The target is 5-carboxymethyl-2-hydroxymuconate delta-isomerase from Pseudomonadota. Its site consists mostly of loops that mix acidic, histidine and hydrophobic side chains.

Target sequence: MPNVIIEVSHDHLISQPDNLLARVNDTLWQSGNFKLQSDIKSRIYYPNHALVGLTDSGDEAFVMAHFYLMPGRDDATIQSLAQRIADAIKAHLQQFESEVPVGSLQICVNSTTLSANYVKQYVEFK

Starting antibody Fv: VH: QVQLQQSGPELVKPGVSVKISCKASGYNFTRFQMYWVKQRPGQGLEWIGWIYPKDGKTKYNEKFKGKATLTADTSSSTASMQLSSLTSEDSAVYFCARLRLLARLYWGQGTSVTVSS VL: DIVLTQSPASLAVSLGQRATISCRASESLQGKRYTTLNWYQQKPGQPPKLLIYRASNLESGIPARFSGSGSRTDFTLTINPVEADDVATYYCQQLDLKTSTFGSGTKLEIK

Predicted structure:
């Protein structure tokens, strides 16, 4: 842990998705809150259908990031990490803004602290 | 609601230039690429290029480089296309079209340009 | 440059029957997540009207008797059943946010 699942409402909105994922992982790493770089895992998903509000305006979109981490951090730290993710997504979208044909786009980050029932194993192939 | 109002018909002589306009309303003009498309009488559609009004970035179909020049005036929410060195091959209806989500377009009503020899 | 070849150039179909229009691309239009092919209807004196986007998605407000299918290089627009209001020219379009190209068009008539 941590894990970031990034849901993007429309599959053409993210230019250079590998660079976005690298930016997200880097901002989490640079926060000083994680011990191993390889523990930080991120991915992008696209729903088959998405709607903003009650009617399809044709110009609205969203990014919903689900941020999972181990317990033990205070709320201020969790909020700061969530804000770093939001800022990284925003900066990436602004870098490629001409390829993002929206009038408005919402970036939402939800943080979830995992339970003690979390299991992690390494697999080595020698 | 998105509206694209194009300038009126043009009747022009060969060898001169013409500038046609596309006035946008109902959305933030600077945030969306504006495409331009040519349709000769009784013929199909040809993509000319697009402009991103916020910074003036353009992309042209190679066929129209040197023929078409795309500009945008953000203070008036107006995209324009200048066609130079007109010939009879330039007689057509020209459409502006605004980019939408999922790679779709909103279309203007078209501007007829007639080049008479 | 991508070339879109439509067939047939014109088509006459009886009311209530099926019309099938083909579009073949000179190279694959398959992106990582979607296909970059749209279908339009155009009546004289009007701009093109979007029917189908990304090969098979029906645009809002378009009757379900219009459908799109195909992948990679071979695409089909189907109108079933054909109604009198469907007399028009139909175009396929490639649009990938970098460039665009259009098919040559297919004129549909009622026989």

H: and L: mark the binder's heavy and light chains, each numbered sequentially; unprefixed residues belong to the target. Structures and changes in binding are all computed, not measured. Each step mutates the incumbent, the best design so far, and is compared with it.

## Step 1

Does H:Tyr52Lys with L:Arg33Trp weaken binding?

Result: Yes, greatly, the prediction says. The starting design stays.

In CDR-H2, H:Tyr52 rests against Glu97 and Ser98 and hydrogen-bonds to Glu97; in CDR-L1, L:Arg33 leans on Tyr46. The variant cannot be placed reliably. Lysine may be a poor substitute for a flat ring, but either mutation could be responsible.

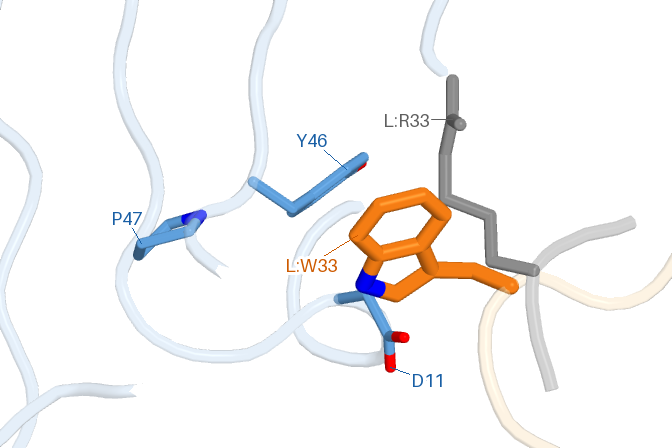
L:Arg33Trp laid onto the earlier pose, with the old side chain gray, the new one orange, and target Asp11, Tyr46 and Pro47 blue. Each close-up shows one of several predicted models, with close polar atoms joined by dashes; the text follows the consensus of the predictions, so the two can differ.

## Step 2

Does the H:Phe32Arg, H:Tyr52Trp variant gain or lose affinity?

Result: It loses much of its predicted affinity and is discarded.

H:Phe32 in CDR-H1 lies against Asp59, Pro101, Val102 and Gly103. No dependable pose emerges for the variant. Arginine brings charge to a largely nonpolar patch and tryptophan may crowd position 52, though their effects cannot be separated.

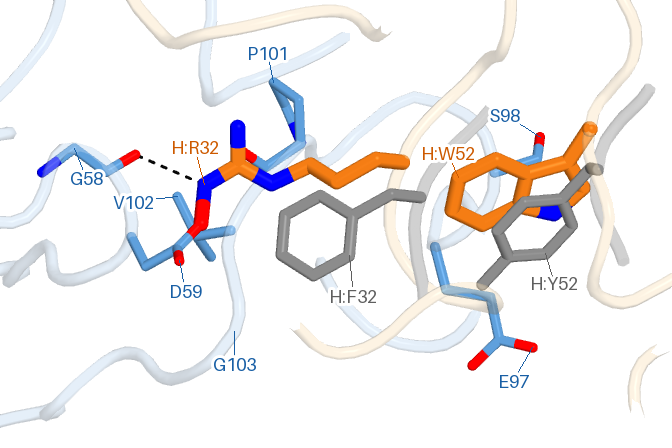
H:Phe32Arg and H:Tyr52Trp with Gly58, Asp59, Glu97, Ser98 and Pro101 through Gly103.

## Step 3

How does H:Arg31Ile alter recognition of the target?

Result: Predicted recognition worsens sharply, so the incumbent stands.

H:Arg31 in CDR-H1 hydrogen-bonds to the backbone of Glu97 and Val100. Isoleucine's side chain cannot do so, which probably explains why this mutation alone leaves the pose uncertain.

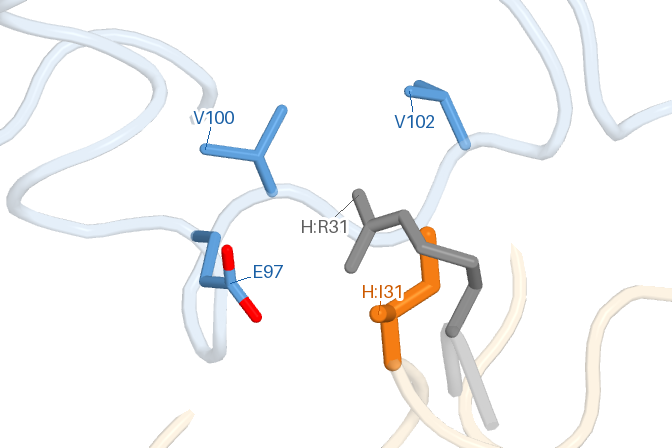
H:Arg31Ile laid onto the earlier pose beside Glu97, Val100 and Val102.

## Step 4

What is the verdict on H:Tyr52Phe with L:Thr36Val: tighter, looser or the same binding?

Result: Tighter, as modelled. Both mutations are carried forward.

H:Phe52 loses the hydrogen bond to Glu97 but still covers Glu97 and Ser98, suggesting that the ring matters more than the hydroxyl. L:Val36 in CDR-L1 grazes His12, where threonine had no steady contact. His12 gains a backbone hydrogen bond from L:Arg33 while losing one from H:Leu102, along with its packing against H:Leu101. H:Gln33 settles against Ser98, and H:Asp55 nears the like-charged Glu97. Neither mutation can take sole credit.

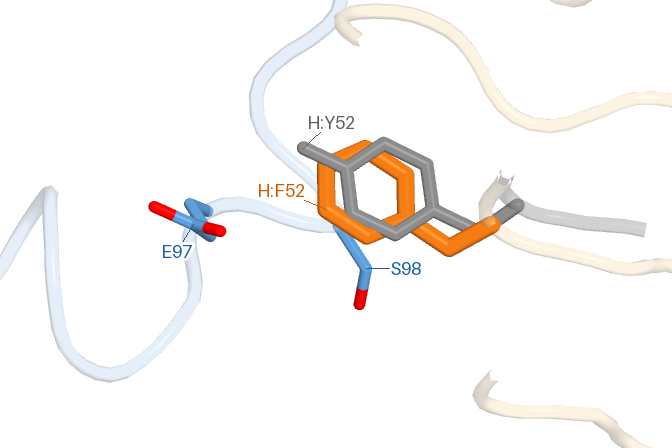
H:Tyr52Phe beside Glu97 and Ser98.

## Step 5

Would H:Ala103Leu improve, impair or maintain binding?

Result: It likely improves predicted binding, and the variant becomes the incumbent.

H:Ala103 in CDR-H3 makes no lasting contact, whereas the longer leucine reaches His12. H:Leu102 also regains its backbone hydrogen bond there. Covering the histidine ring apparently outweighs the losses: L:Arg33 lets go of His12 and Tyr46, and H:Gln33 stops packing against Ser98.

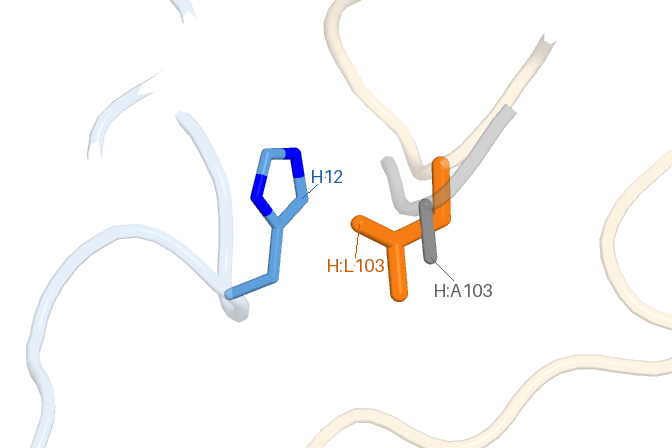
H:Ala103Leu beside His12.

## Step 6

Does H:Gln33Arg with H:Leu102Met weaken binding?

Result: No, predicted binding looks unaffected. Neither mutation is kept.

In CDR-H1, H:Arg33 preserves glutamine's hydrogen bond to the Ser98 backbone, adds another to Ser98 and forms a salt bridge with Glu99. H:Met102 copies leucine's packing against His10 and backbone bond to His12. H:Asp55 is no longer near Glu97. The contacts do not explain why these apparent gains bring no benefit.

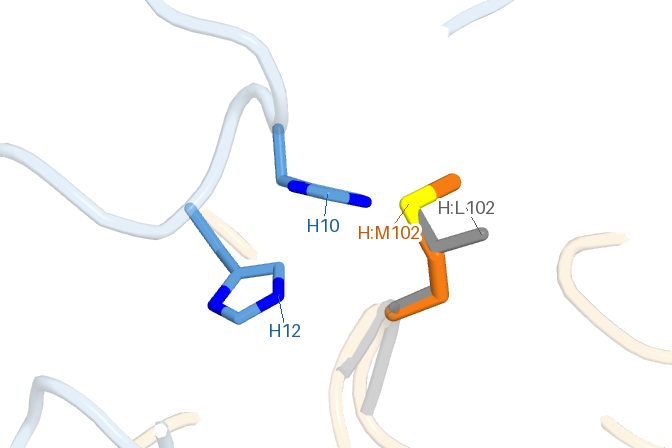
H:Leu102Met beside His10 and His12.

## Step 7

Does the H:Phe32Val, L:Tyr34Val variant gain or lose affinity?

Result: It loses affinity heavily in the prediction and is set aside.

H:Val32 still touches Pro101 and Val102 but gives up Asp59 and Gly103. In CDR-L1, L:Tyr34 lies against Asp11, His12 and Ile14 and hydrogen-bonds to the Ile14 backbone; valine retains only His12. New contacts from H:Arg31 to Gly103 and from H:Leu101 to Gly58 and Glu60 do not compensate. One or both rings probably supply needed reach.

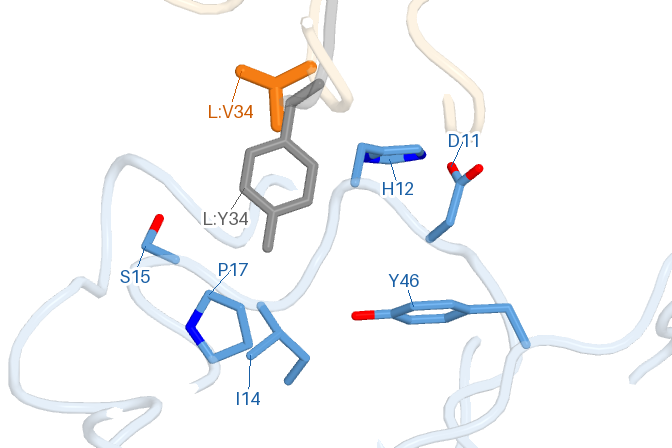
L:Tyr34Val with Asp11, His12, Ile14, Ser15, Pro17 and Tyr46.

## Step 8

How does L:Gly31Lys with L:Lys32Gly alter recognition?

Result: Predicted recognition improves, and both mutations join the incumbent.

Neither CDR-L1 position touches the target steadily, before or after, but neighbouring L:Arg33 returns to Tyr46. Moving the flexible glycine may reshape the loop, although the contacts do not establish a cause.

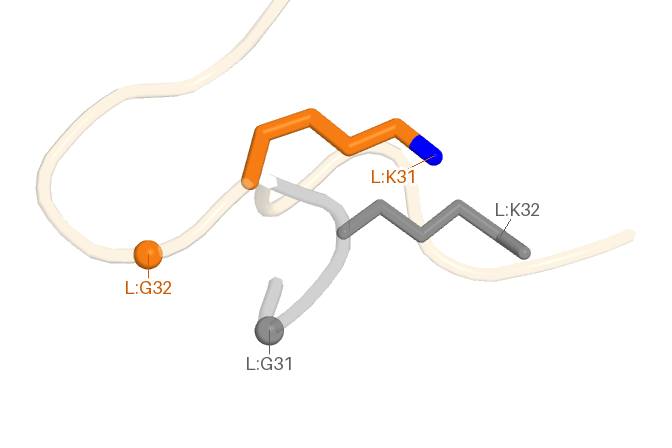
L:Gly31Lys and L:Lys32Gly, with the old binder laid onto the new pose and no target residue close enough to draw.

## Step 9

Is binding tighter, looser or the same with H:Asn28Thr and H:Asp55Asn?

Result: About the same, as computed. The incumbent remains.

Position 28 in CDR-H1 has no steady target contact with either residue. In CDR-H2, neutral H:Asn55 just brushes Glu97, removing the aspartate's like-charge pairing. That repulsion seems to cost little.

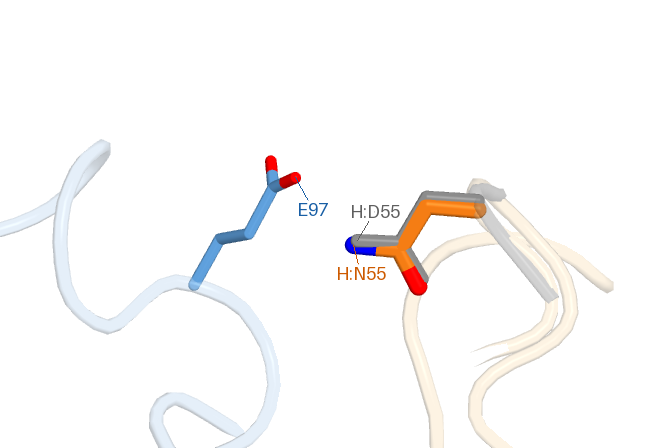
H:Asp55Asn beside Glu97.

## Step 10

Would H:Leu102Met alone improve, impair or maintain binding?

Result: It likely maintains predicted binding; leucine stays.

Both residues sit against His10 and hydrogen-bond to His12 through the backbone. Their similar size and nonpolar character presumably make them interchangeable at this CDR-H3 position.

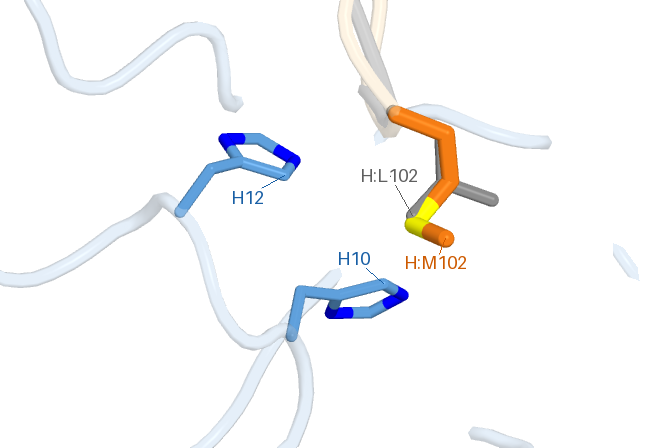
H:Leu102Met with His10 and His12.

## Step 11

Does pairing H:Asn28Thr with H:Leu102Met weaken binding?

Result: No, modelled binding is much as before, and the pair is not adopted.

H:Thr28 adds no steady contact, and H:Met102 again reproduces leucine's hold on His10 and His12.

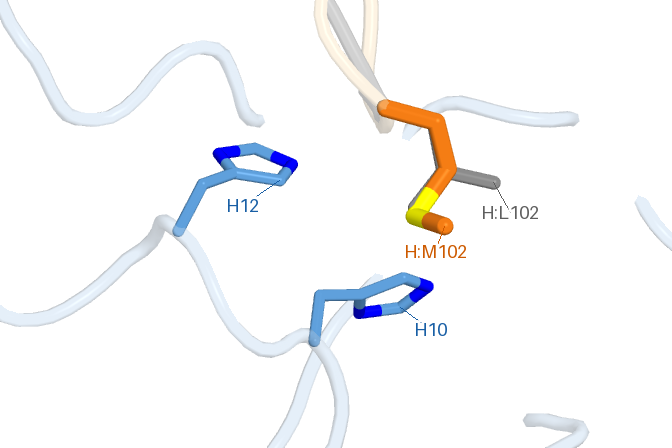
H:Leu102Met next to His10 and His12.

## Step 12

Does the H:Phe52Arg variant gain or lose affinity?

Result: It suffers a large predicted loss, so phenylalanine stays.

Replacing the ring that covers Glu97 and Ser98 leaves no trustworthy pose, even though arginine could in principle pair with glutamate. Together with the lysine and tryptophan variants, each of which carried another mutation, this suggests that a ring of phenylalanine's size fits best.

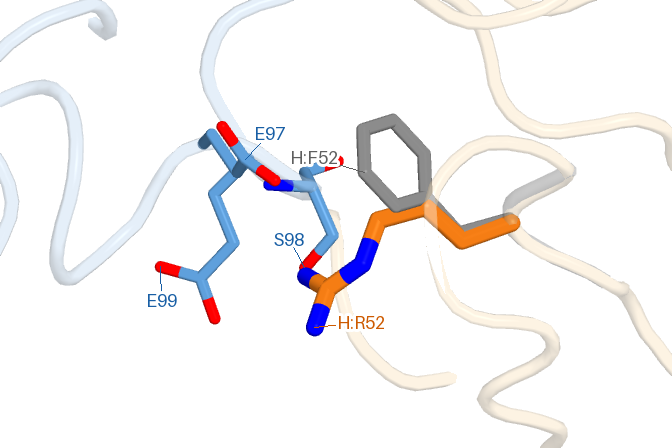
H:Phe52Arg laid onto the earlier pose beside Glu97, Ser98 and Glu99.

## Step 13

How does H:Gln33His with H:Tyr106Leu alter recognition?

Result: Predicted recognition worsens, and the incumbent holds.

H:His33 keeps the bond to the Ser98 backbone and adds packing against Pro101. In CDR-H3, H:Leu106 loses tyrosine's faint touch on Ser57. H:Arg31 gains a salt bridge with Glu97 and L:Leu97 meets Pro101, but H:Lys54 stops packing against Glu97 and L:Lys98 loses its salt bridge with Glu99. Those losses may dominate, though neither mutation is tested alone.

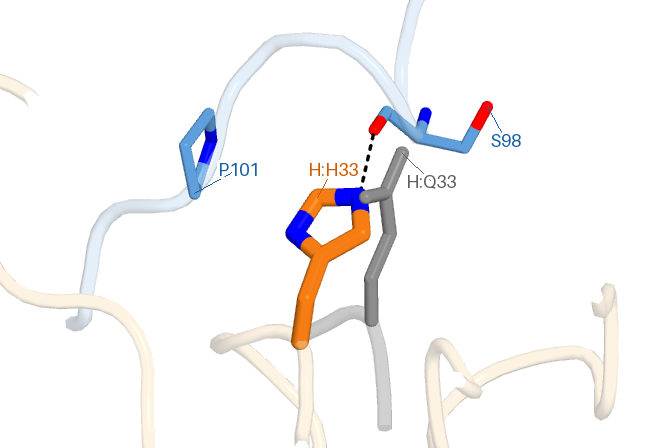
H:Gln33His beside Ser98 and Pro101.

## Step 14

Is binding tighter, looser or the same with H:Asn28Thr alone?

Result: Essentially the same in the prediction; asparagine stays.

Neither small polar side chain engages the target steadily, which probably explains the indifference.

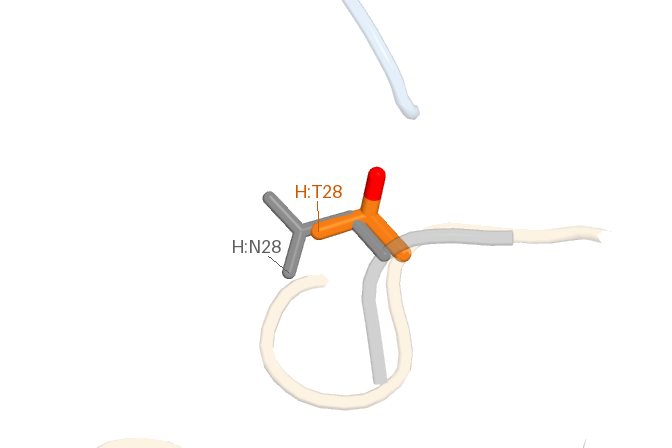
H:Asn28Thr, with no target residue near enough to draw.

## Step 15

Would L:Arg33Ser improve, impair or maintain binding?

Result: It likely maintains predicted binding, and the incumbent is retained.

The short serine gives up arginine's contact with Tyr46 but hydrogen-bonds to Asp11, apparently an even trade.

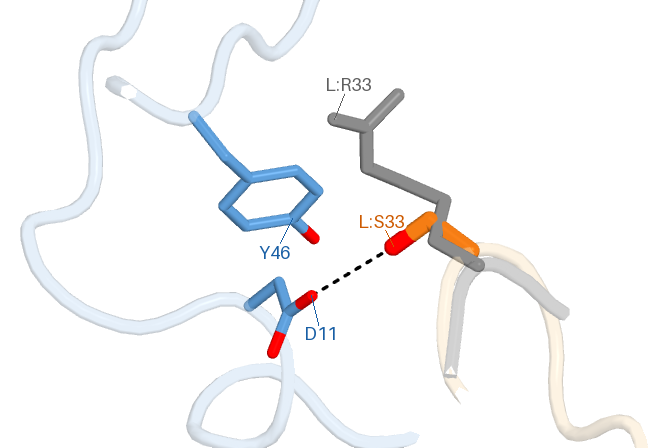
L:Arg33Ser with Asp11 and Tyr46.

## What the predictions favor

The best design is the one from step 8, carrying H:Tyr52Phe, H:Ala103Leu, L:Gly31Lys, L:Lys32Gly and L:Thr36Val. It is predicted to bind far better than the start, with moderate confidence in its interface.

Final sequences: VH: QVQLQQSGPELVKPGVSVKISCKASGYNFTRFQMYWVKQRPGQGLEWIGWIFPKDGKTKYNEKFKGKATLTADTSSSTASMQLSSLTSEDSAVYFCARLRLLLRLYWGQGTSVTVSS VL: DIVLTQSPASLAVSLGQRATISCRASESLQKGRYTVLNWYQQKPGQPPKLLIYRASNLESGIPARFSGSGSRTDFTLTINPVEADDVATYYCQQLDLKTSTFGSGTKLEIK

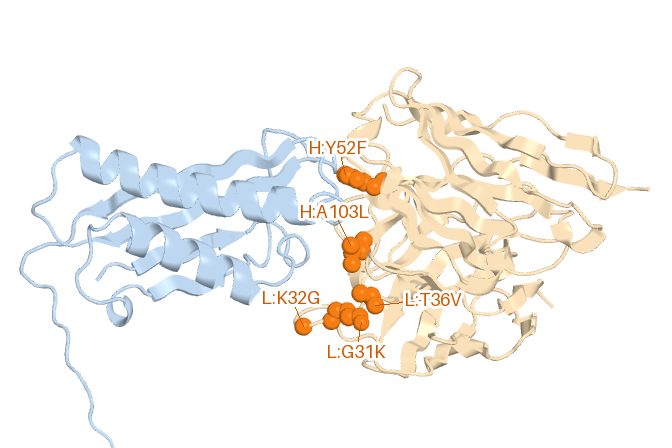
The whole final complex, with the target pale blue, the binder pale orange and side chains that differ from the start as orange spheres.

Along the target loop from Glu97 to Gly103, the predictions favor H:Arg31 for backbone hydrogen bonds, now to Val100 and Val102, and phenylalanine rings at H:32 and H:52. Around His10 and His12, they favor nonpolar CDR-H3 side chains: H:Leu101, leucine or methionine at H:102, and leucine rather than alanine at H:103. L:Tyr34 completes this patch, helped perhaps by glycine at L:32.

Salt bridges join H:Lys54 to Glu97, H:Arg98 to Asp59, L:Arg54 to Asp11 and L:Lys98 to Glu99, though none is tested directly. H:28, H:55 and L:33 tolerate small polar replacements.

The predictions argue against a nonpolar residue at H:31, a long positive side chain at H:52, and shrinking the rings at H:32 and L:34 together. Despite the site's acidity, they favor well-fitted packing and backbone hydrogen bonds over added positive charge.